The target is a Fis family transcriptional regulator from Actinomycetota.

Target sequence: MRWEALFADMEAQLEAAERAGVRADVAELVRAERATVHLVDRLRAAVGRQVRVHVLGAEVIQGEVIDATEQWLLVGQERERRVLVPSRAIVAIAGLGAHAAPEPGRVERRLGLGHALRVLARDRAAVLVRSGDVELAGVLGAVGADHVEVVARDARGAAASSVVPFASLATIRTG

Starting binder: SNQATLDEIRRMIHDVFAPDGLAEPMLAIFERHVSEAQAEGMTDADYAELHRRMEPYLARVDVRLRRRREAAAR

The two are predicted to dock like this:
Amino acid sequence: MRWEALFADMEAQLEAAERAGVRADVAELVRAERATVHLVDRLRAAVGRQVRVHVLGAEVIQGEVIDATEQWLLVGQERERRVLVPSRAIVAIAGLGAHAAPEPGRVERRLGLGHALRVLARDRAAVLVRSGDVELAGVLGAVGADHVEVVARDARGAAASSVVPFASLATIRTG
Amino acid sequence: SNQATLDEIRRMIHDVFAPDGLAEPMLAIFERHVSEAQAEGMTDADYAELHRRMEPYLARVDVRLRRRREAAAR
Repeated sequence: MRWEALFADMEAQLEAAERAGVRADVAELVRAERATVHLVDRLRAAVGRQVRVHVLGAEVIQGEVIDATEQWLLVGQERERRVLVPSRAIVAIAGLGAHAAPEPGRVERRLGLGHALRVLARDRAAVLVRSGDVELAGVLGAVGADHVEVVARDARGAAASSVVPFASLATIRTG
Repeated sequence: SNQATLDEIRRMIHDVFAPDGLAEPMLAIFERHVSEAQAEGMTDADYAELHRRMEPYLARVDVRLRRRREAAAR
């Protein structure tokens, strides 16, 4: 038939234009989904990964992500040592993957910093607390809405406490 | 006339493809094939056959392109 090549060429051109449009649409959907990712979702997806965490006061914490909530990150180090980092003290993190999956157990995602500190206090865990340029060794005492006590003993065995606001709290090391 | 037949087909191609920005490339394909066929010699039956086939093809393409625009707007 005389006109078969004409219709074949018109159809091929149309199919090429349609394929180009589909590829552009898919690329835009991927960009839009990445814009909705929260940091805590990436941290929870990174449980078990080695990370480097830059903390206020130029401290760098290196270890494995153990758990994270909106208010804190827990990093595991060798010999079962752990570092609790309030989210506001995090400056930058290296070693996160791009993956963020919906997290089962969203109630745990919202556990507050005060709750984590009360657990350490109940366990009578020995802690090293850094707040700004100050380091305090002892056990955690009372945990308020926006502060925590660190209780130490002096050389005579007398108890001494310091009050640390959450606003300046950088790291709490245990283990 | 045969010229009027081609002008009608050109109009149909433009109207179907212009909303998607495809009128120019499709008209270029059409003109190339028609020019080659004219150089080989065309009969009145060839012009009639072209129109007879083009009309239903463009009607189907028009539906296809409208469906794609509607899907993209959702």

Every structure and outcome here is computed, and none comes from measurement.

What does R32->M, in the binder's second helix, do to the starting design?

Prediction: The variant scores level with the start, which remains the incumbent. R32 forms a salt bridge with target D9, whereas uncharged methionine only grazes it. That charge pair appears dispensable.

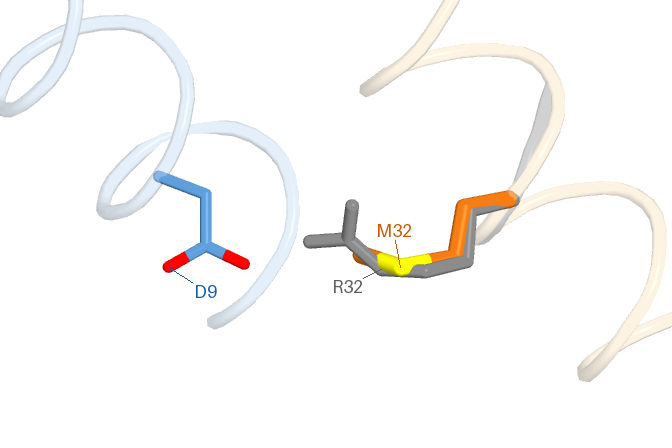
R32->M near target D9, with the old binder overlaid on the new pose, the old side chain gray, the new orange and target residues blue. Throughout, dashed lines are the polar contacts of just the one model drawn; the description keeps to bonds found in a majority of the models.

How does P25->K, earlier in that helix, fare?

Prediction: Expected binding is about the same, and proline stays. Its ring rests against target Q13, which the flexible lysine hardly reaches. That contact seems to contribute little.

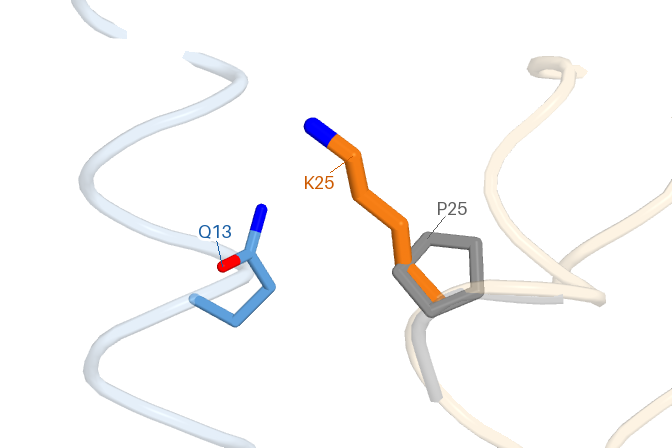
P25->K beside target Q13.

What follows from E49->D in the binder's third helix?

Prediction: The variant is predicted to bind much like the incumbent and is set aside. Aspartate keeps the charge but, being one carbon shorter, nearly loses glutamate's contact with target W3. Elsewhere, binder F17 meets target M10.

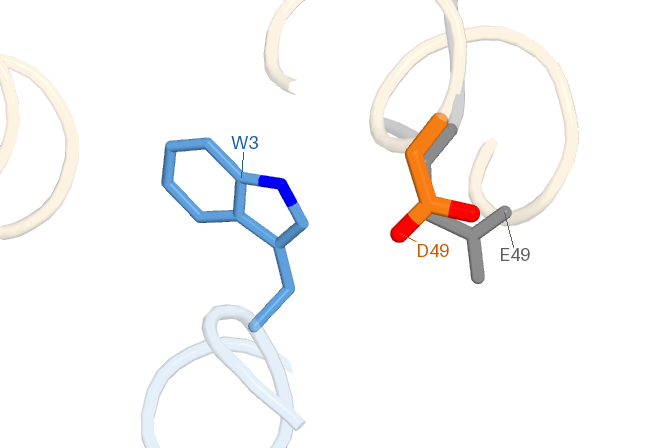
E49->D beside target W3.

What about L65->P, late in the third helix?

Prediction: It scores on a par with the incumbent, so leucine remains. L65 lies against target L14, while proline has no lasting target contact and the pose shifts. Proline tends to disrupt helices, but may be tolerated this near the chain's end.

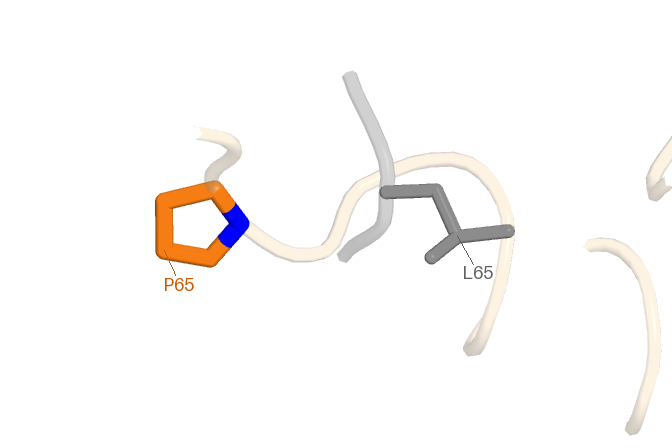
L65->P with the old binder overlaid on the new pose and no target residue near enough to draw.

How does the third helix take L50->K?

Prediction: This variant is a poorer predicted binder and is dropped. Leucine sits against target W3, but with lysine the complex cannot be placed reliably. A charged side chain may suit this nonpolar spot poorly, though no dependable contacts confirm that.

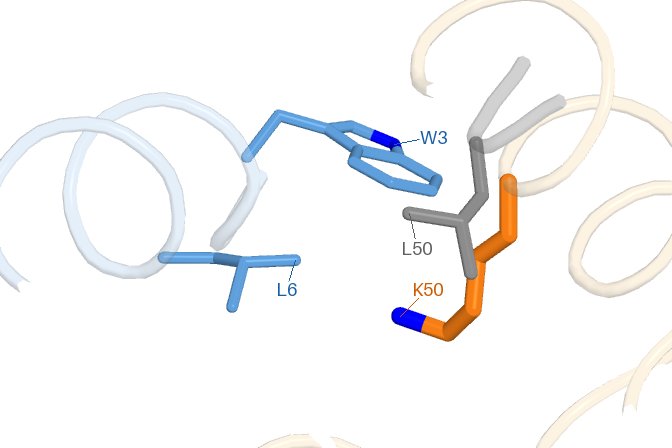
L50->K near target W3 and L6.

What comes of V61->I, also in the third helix?

Prediction: Expected binding is essentially unchanged, and valine stays. Both branched, nonpolar side chains touch target L14, so the extra carbon appears to fit without helping. A new salt bridge between binder R68 and target E18 brings no net benefit.

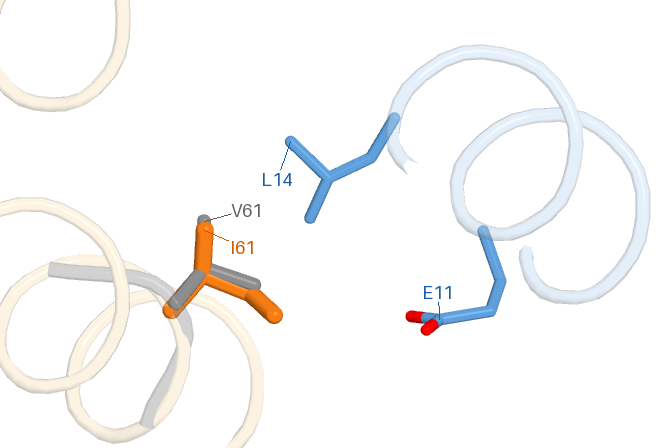
V61->I near target E11 and L14.

What is the effect of R68->I, near the binder's C-terminus?

Prediction: The variant scores alongside the incumbent and is not kept. Arginine only skims target E18, G21 and V22, while isoleucine leans on E18. Nonpolar contact with this charged, peripheral residue apparently adds little.

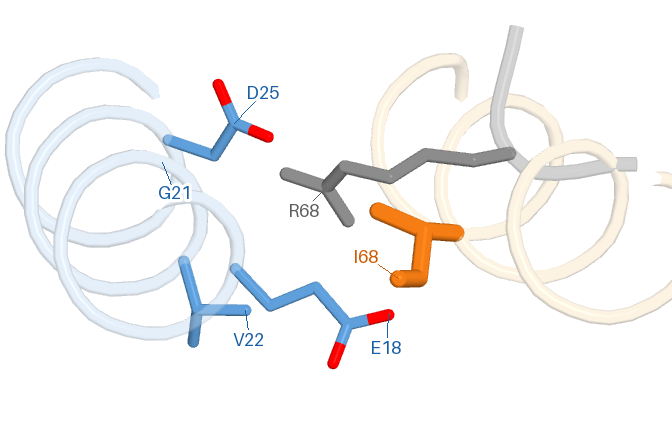
R68->I near target E18, G21, V22 and D25.

How does R32->K in the second helix compare?

Prediction: It is expected to bind about as well, and arginine remains. Lysine preserves the positive charge, yet loses the salt bridge to target D9 and finds no stable partner. Binder A37 gains side contact with target R2.

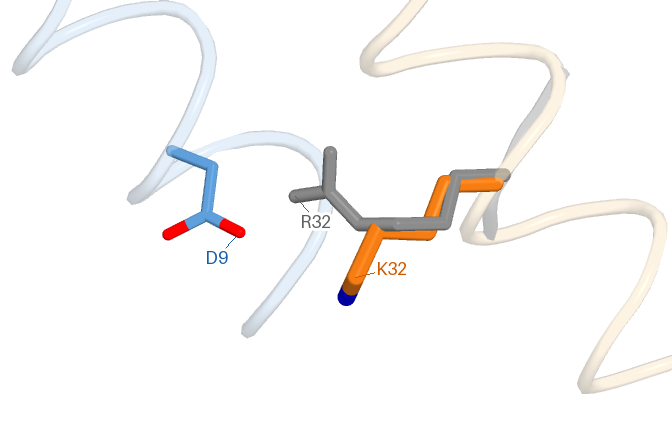
R32->K near target D9.

And what does R32->Y do?

Prediction: Predicted binding holds steady, leaving the incumbent in place. Tyrosine also gives up the bridge to target D9 without a replacement, and binder A37 again settles against target R2. Chemically different substitutions now agree that this pose does not seem to depend on the bridge.

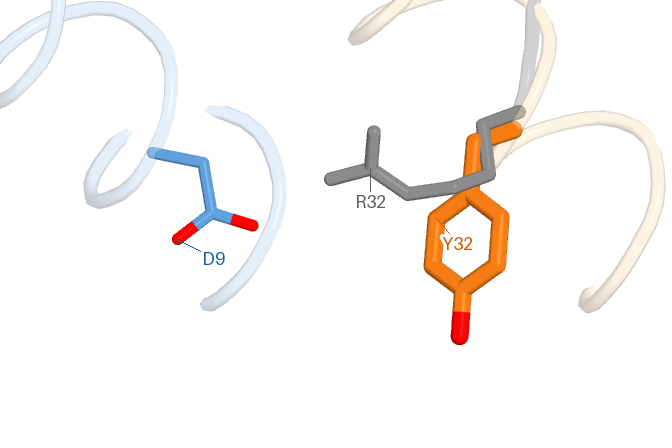
R32->Y near target D9.

How does L50->Y in the third helix fare?

Prediction: The variant is predicted to bind worse, so leucine is retained. In place of leucine's contact with target W3, there is no trustworthy pose. Tyrosine is uncharged, so charge alone cannot explain this position's sensitivity; its bulk or hydroxyl may interfere.

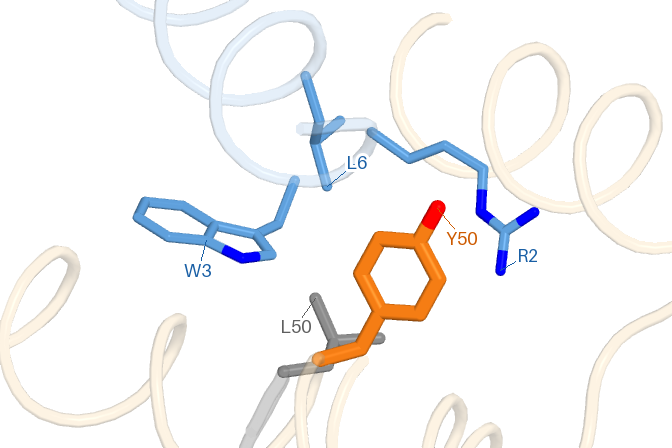
L50->Y near target R2, W3 and L6.

What happens with R53->M, a turn further along?

Prediction: It is a comparable predicted binder and is not adopted. Arginine pairs with target E4 and lies against F7. Methionine gives up the salt bridge but touches target M1, W3 and F7, so added nonpolar contact may offset the lost charge pair.

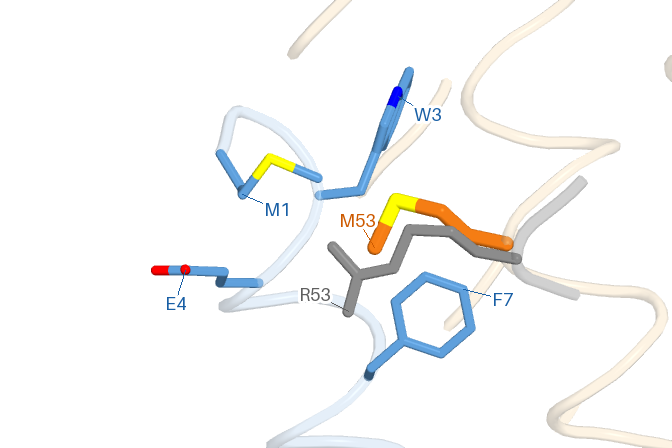
R53->M among target M1, W3, E4 and F7.

What does I29->V do in the second helix?

Prediction: The variant scores about even with the incumbent, and isoleucine stays. I29 touches target D9, M10 and Q13, while the shorter valine reaches only D9 and M10. Binder M26 also loses target L14, so this patch seems to tolerate some loosening.

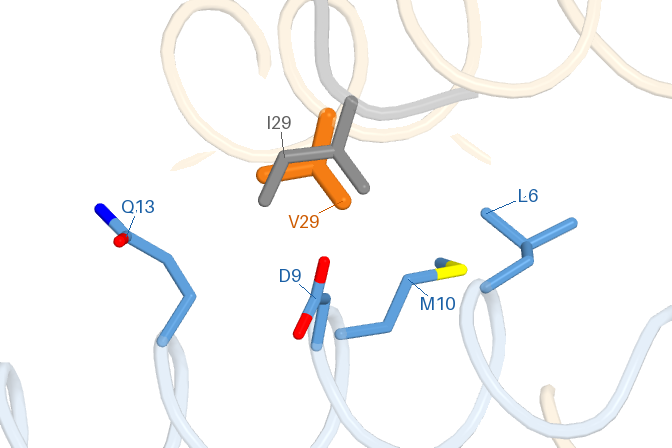
I29->V near target L6, D9, M10 and Q13.

How does the loop between the second and third helices take G41->Y?

Prediction: Expected binding barely moves, so glycine is kept. Either residue makes a backbone hydrogen bond with target R2. The added ring finds no target partner, which plausibly explains the tie.

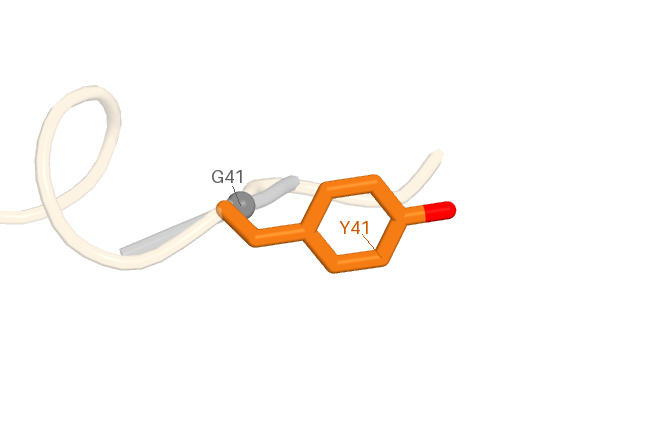
G41->Y, with no target residue near enough to draw.

What comes of L50->F in the third helix?

Prediction: The variant is expected to be a weaker binder and is discarded. Leucine's contact with target W3 again gives way to an uncertain pose. Phenylalanine is neither charged nor polar, so the results with lysine, tyrosine and phenylalanine together suggest a need for leucine's compact, branched shape.

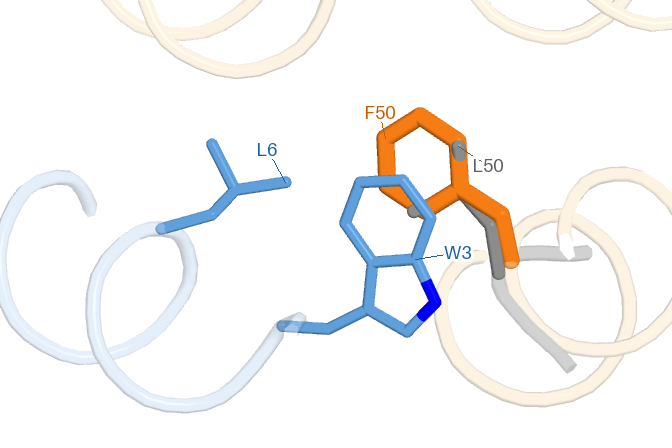
L50->F near target W3 and L6.

What is the effect of E24->F, early in the second helix?

Prediction: The variant is predicted to bind better and becomes the incumbent. Glutamate has no consistent target contact, whereas the phenyl ring rests against target E33. Binder A37 also meets target R2, and binder R68 pairs with target E18. Both of those contacts have appeared in tied variants, so the likelier cause is the new ring, or the removal of an acid near target E33.

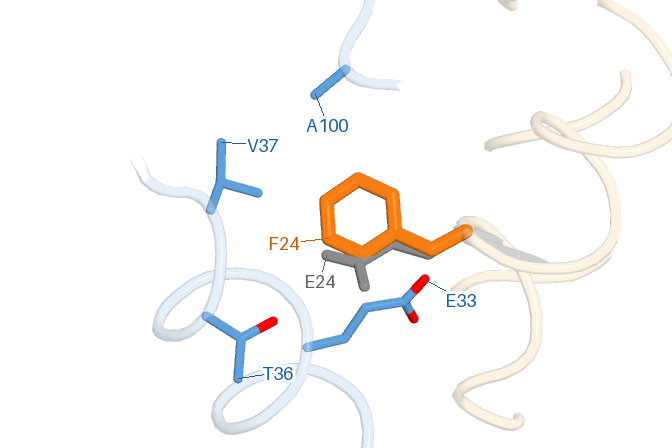
E24->F near target E33, T36, V37 and A100, with the old binder overlaid on the new pose.

What does R32->M do with binder F24 in place?

Prediction: It scores far above the incumbent and takes over. The pose shifts, and position 32 trades its salt bridge with target D9 for contacts with target R110, L111 and H115. Methionine can nestle against leucine and the carbon-rich parts of basic residues, where arginine might be repelled by R110.

Binder F17 gains target M10, and binder R10 presses against target R122 despite their like charges. Binder P25, V34 and R68 lose their interactions with target Q13, W3 and E18, respectively. Since the same mutation ties in the starting design, its benefit appears to depend on F24.

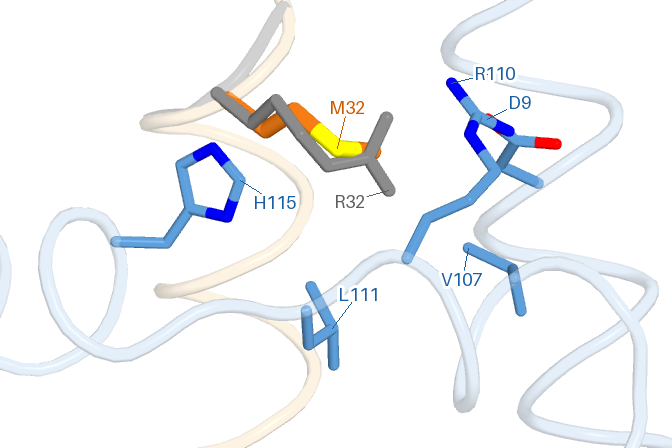
R32->M with target D9, V107, R110, L111 and H115, and the old binder overlaid on the new pose.

How does P25->K fare alongside binder F24 and M32?

Prediction: The variant is a better predicted binder and is carried forward. Proline only brushes target Q13, D67 and L111. Lysine lies along all three and forms salt bridges with target D67 and E108, although binder I29 loses target D9. The shifted pose seems to put these acids within reach, which would explain why lysine offers nothing in the starting design.

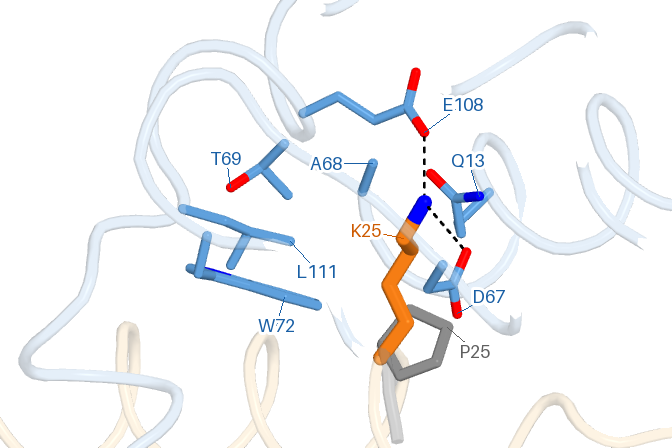
P25->K among target Q13, D67, W72, E108 and L111.

What follows from M42->R, in the loop before the third helix?

Prediction: It scores much the same as the incumbent, so methionine stays. M42 sits against target W3, while arginine merely grazes target M1. Binder E49 also loses W3, but binder Y47 gains it and binder L50 reaches target L6, perhaps making up the difference.

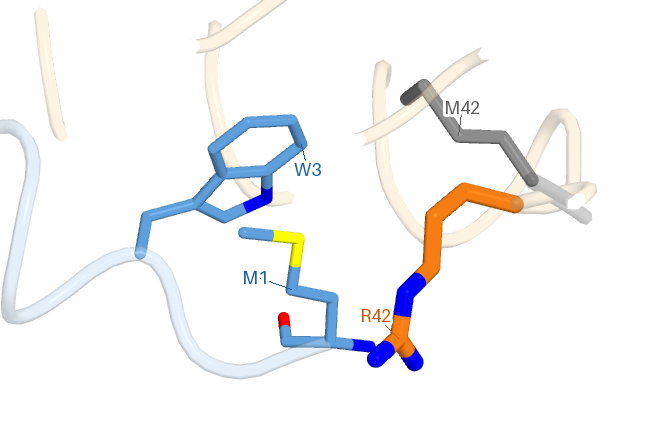
M42->R near target M1 and W3.

The best design carries E24->F, R32->M and P25->K. It is predicted to bind far better than the start, with a confidently modelled interface.

Final binder: SNQATLDEIRRMIHDVFAPDGLAFKMLAIFEMHVSEAQAEGMTDADYAELHRRMEPYLARVDVRLRRRREAAAR

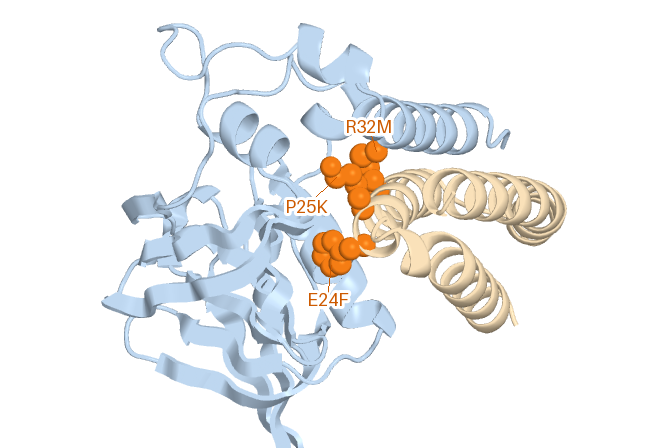
The final complex, with the target pale blue, the binder pale orange and the side chains that differ from the start as orange spheres.

The predictions favor a binder that covers two target surfaces. The first is the N-terminal helix, whose W3, L6, F7, M10 and L14 take largely nonpolar partners, including binder M26, F30, L50, M54, Y57 and V61. Leucine at binder position 50, against target W3 and F7, is the clearest requirement. Around this core, binder H33 hydrogen-bonds to target D9, and binder R53, R64 and R68 pair with target E4, E11 and E18.

The second surface comprises the target's C-terminal helical region and nearby strands. Here the predictions favor an aromatic ring at binder position 24, which in the final model contacts target W72, L74, A116, V119 and L120 rather than E33. They also favor a flexible, uncharged chain at 32, against target R110, L111 and H115, and a long positive side chain at 25, reaching target D67 and E108. Binder E31 and E36 complement target R122 and R110, though neither is tested by mutation.

The predictions argue against lysine or an aromatic ring at binder position 50, and show little return from the changes tried in the loop and along the rest of the third helix. They also caution against dismissing a tied mutation for good, since M32 and K25 are expected to help only in designs that already carry F24.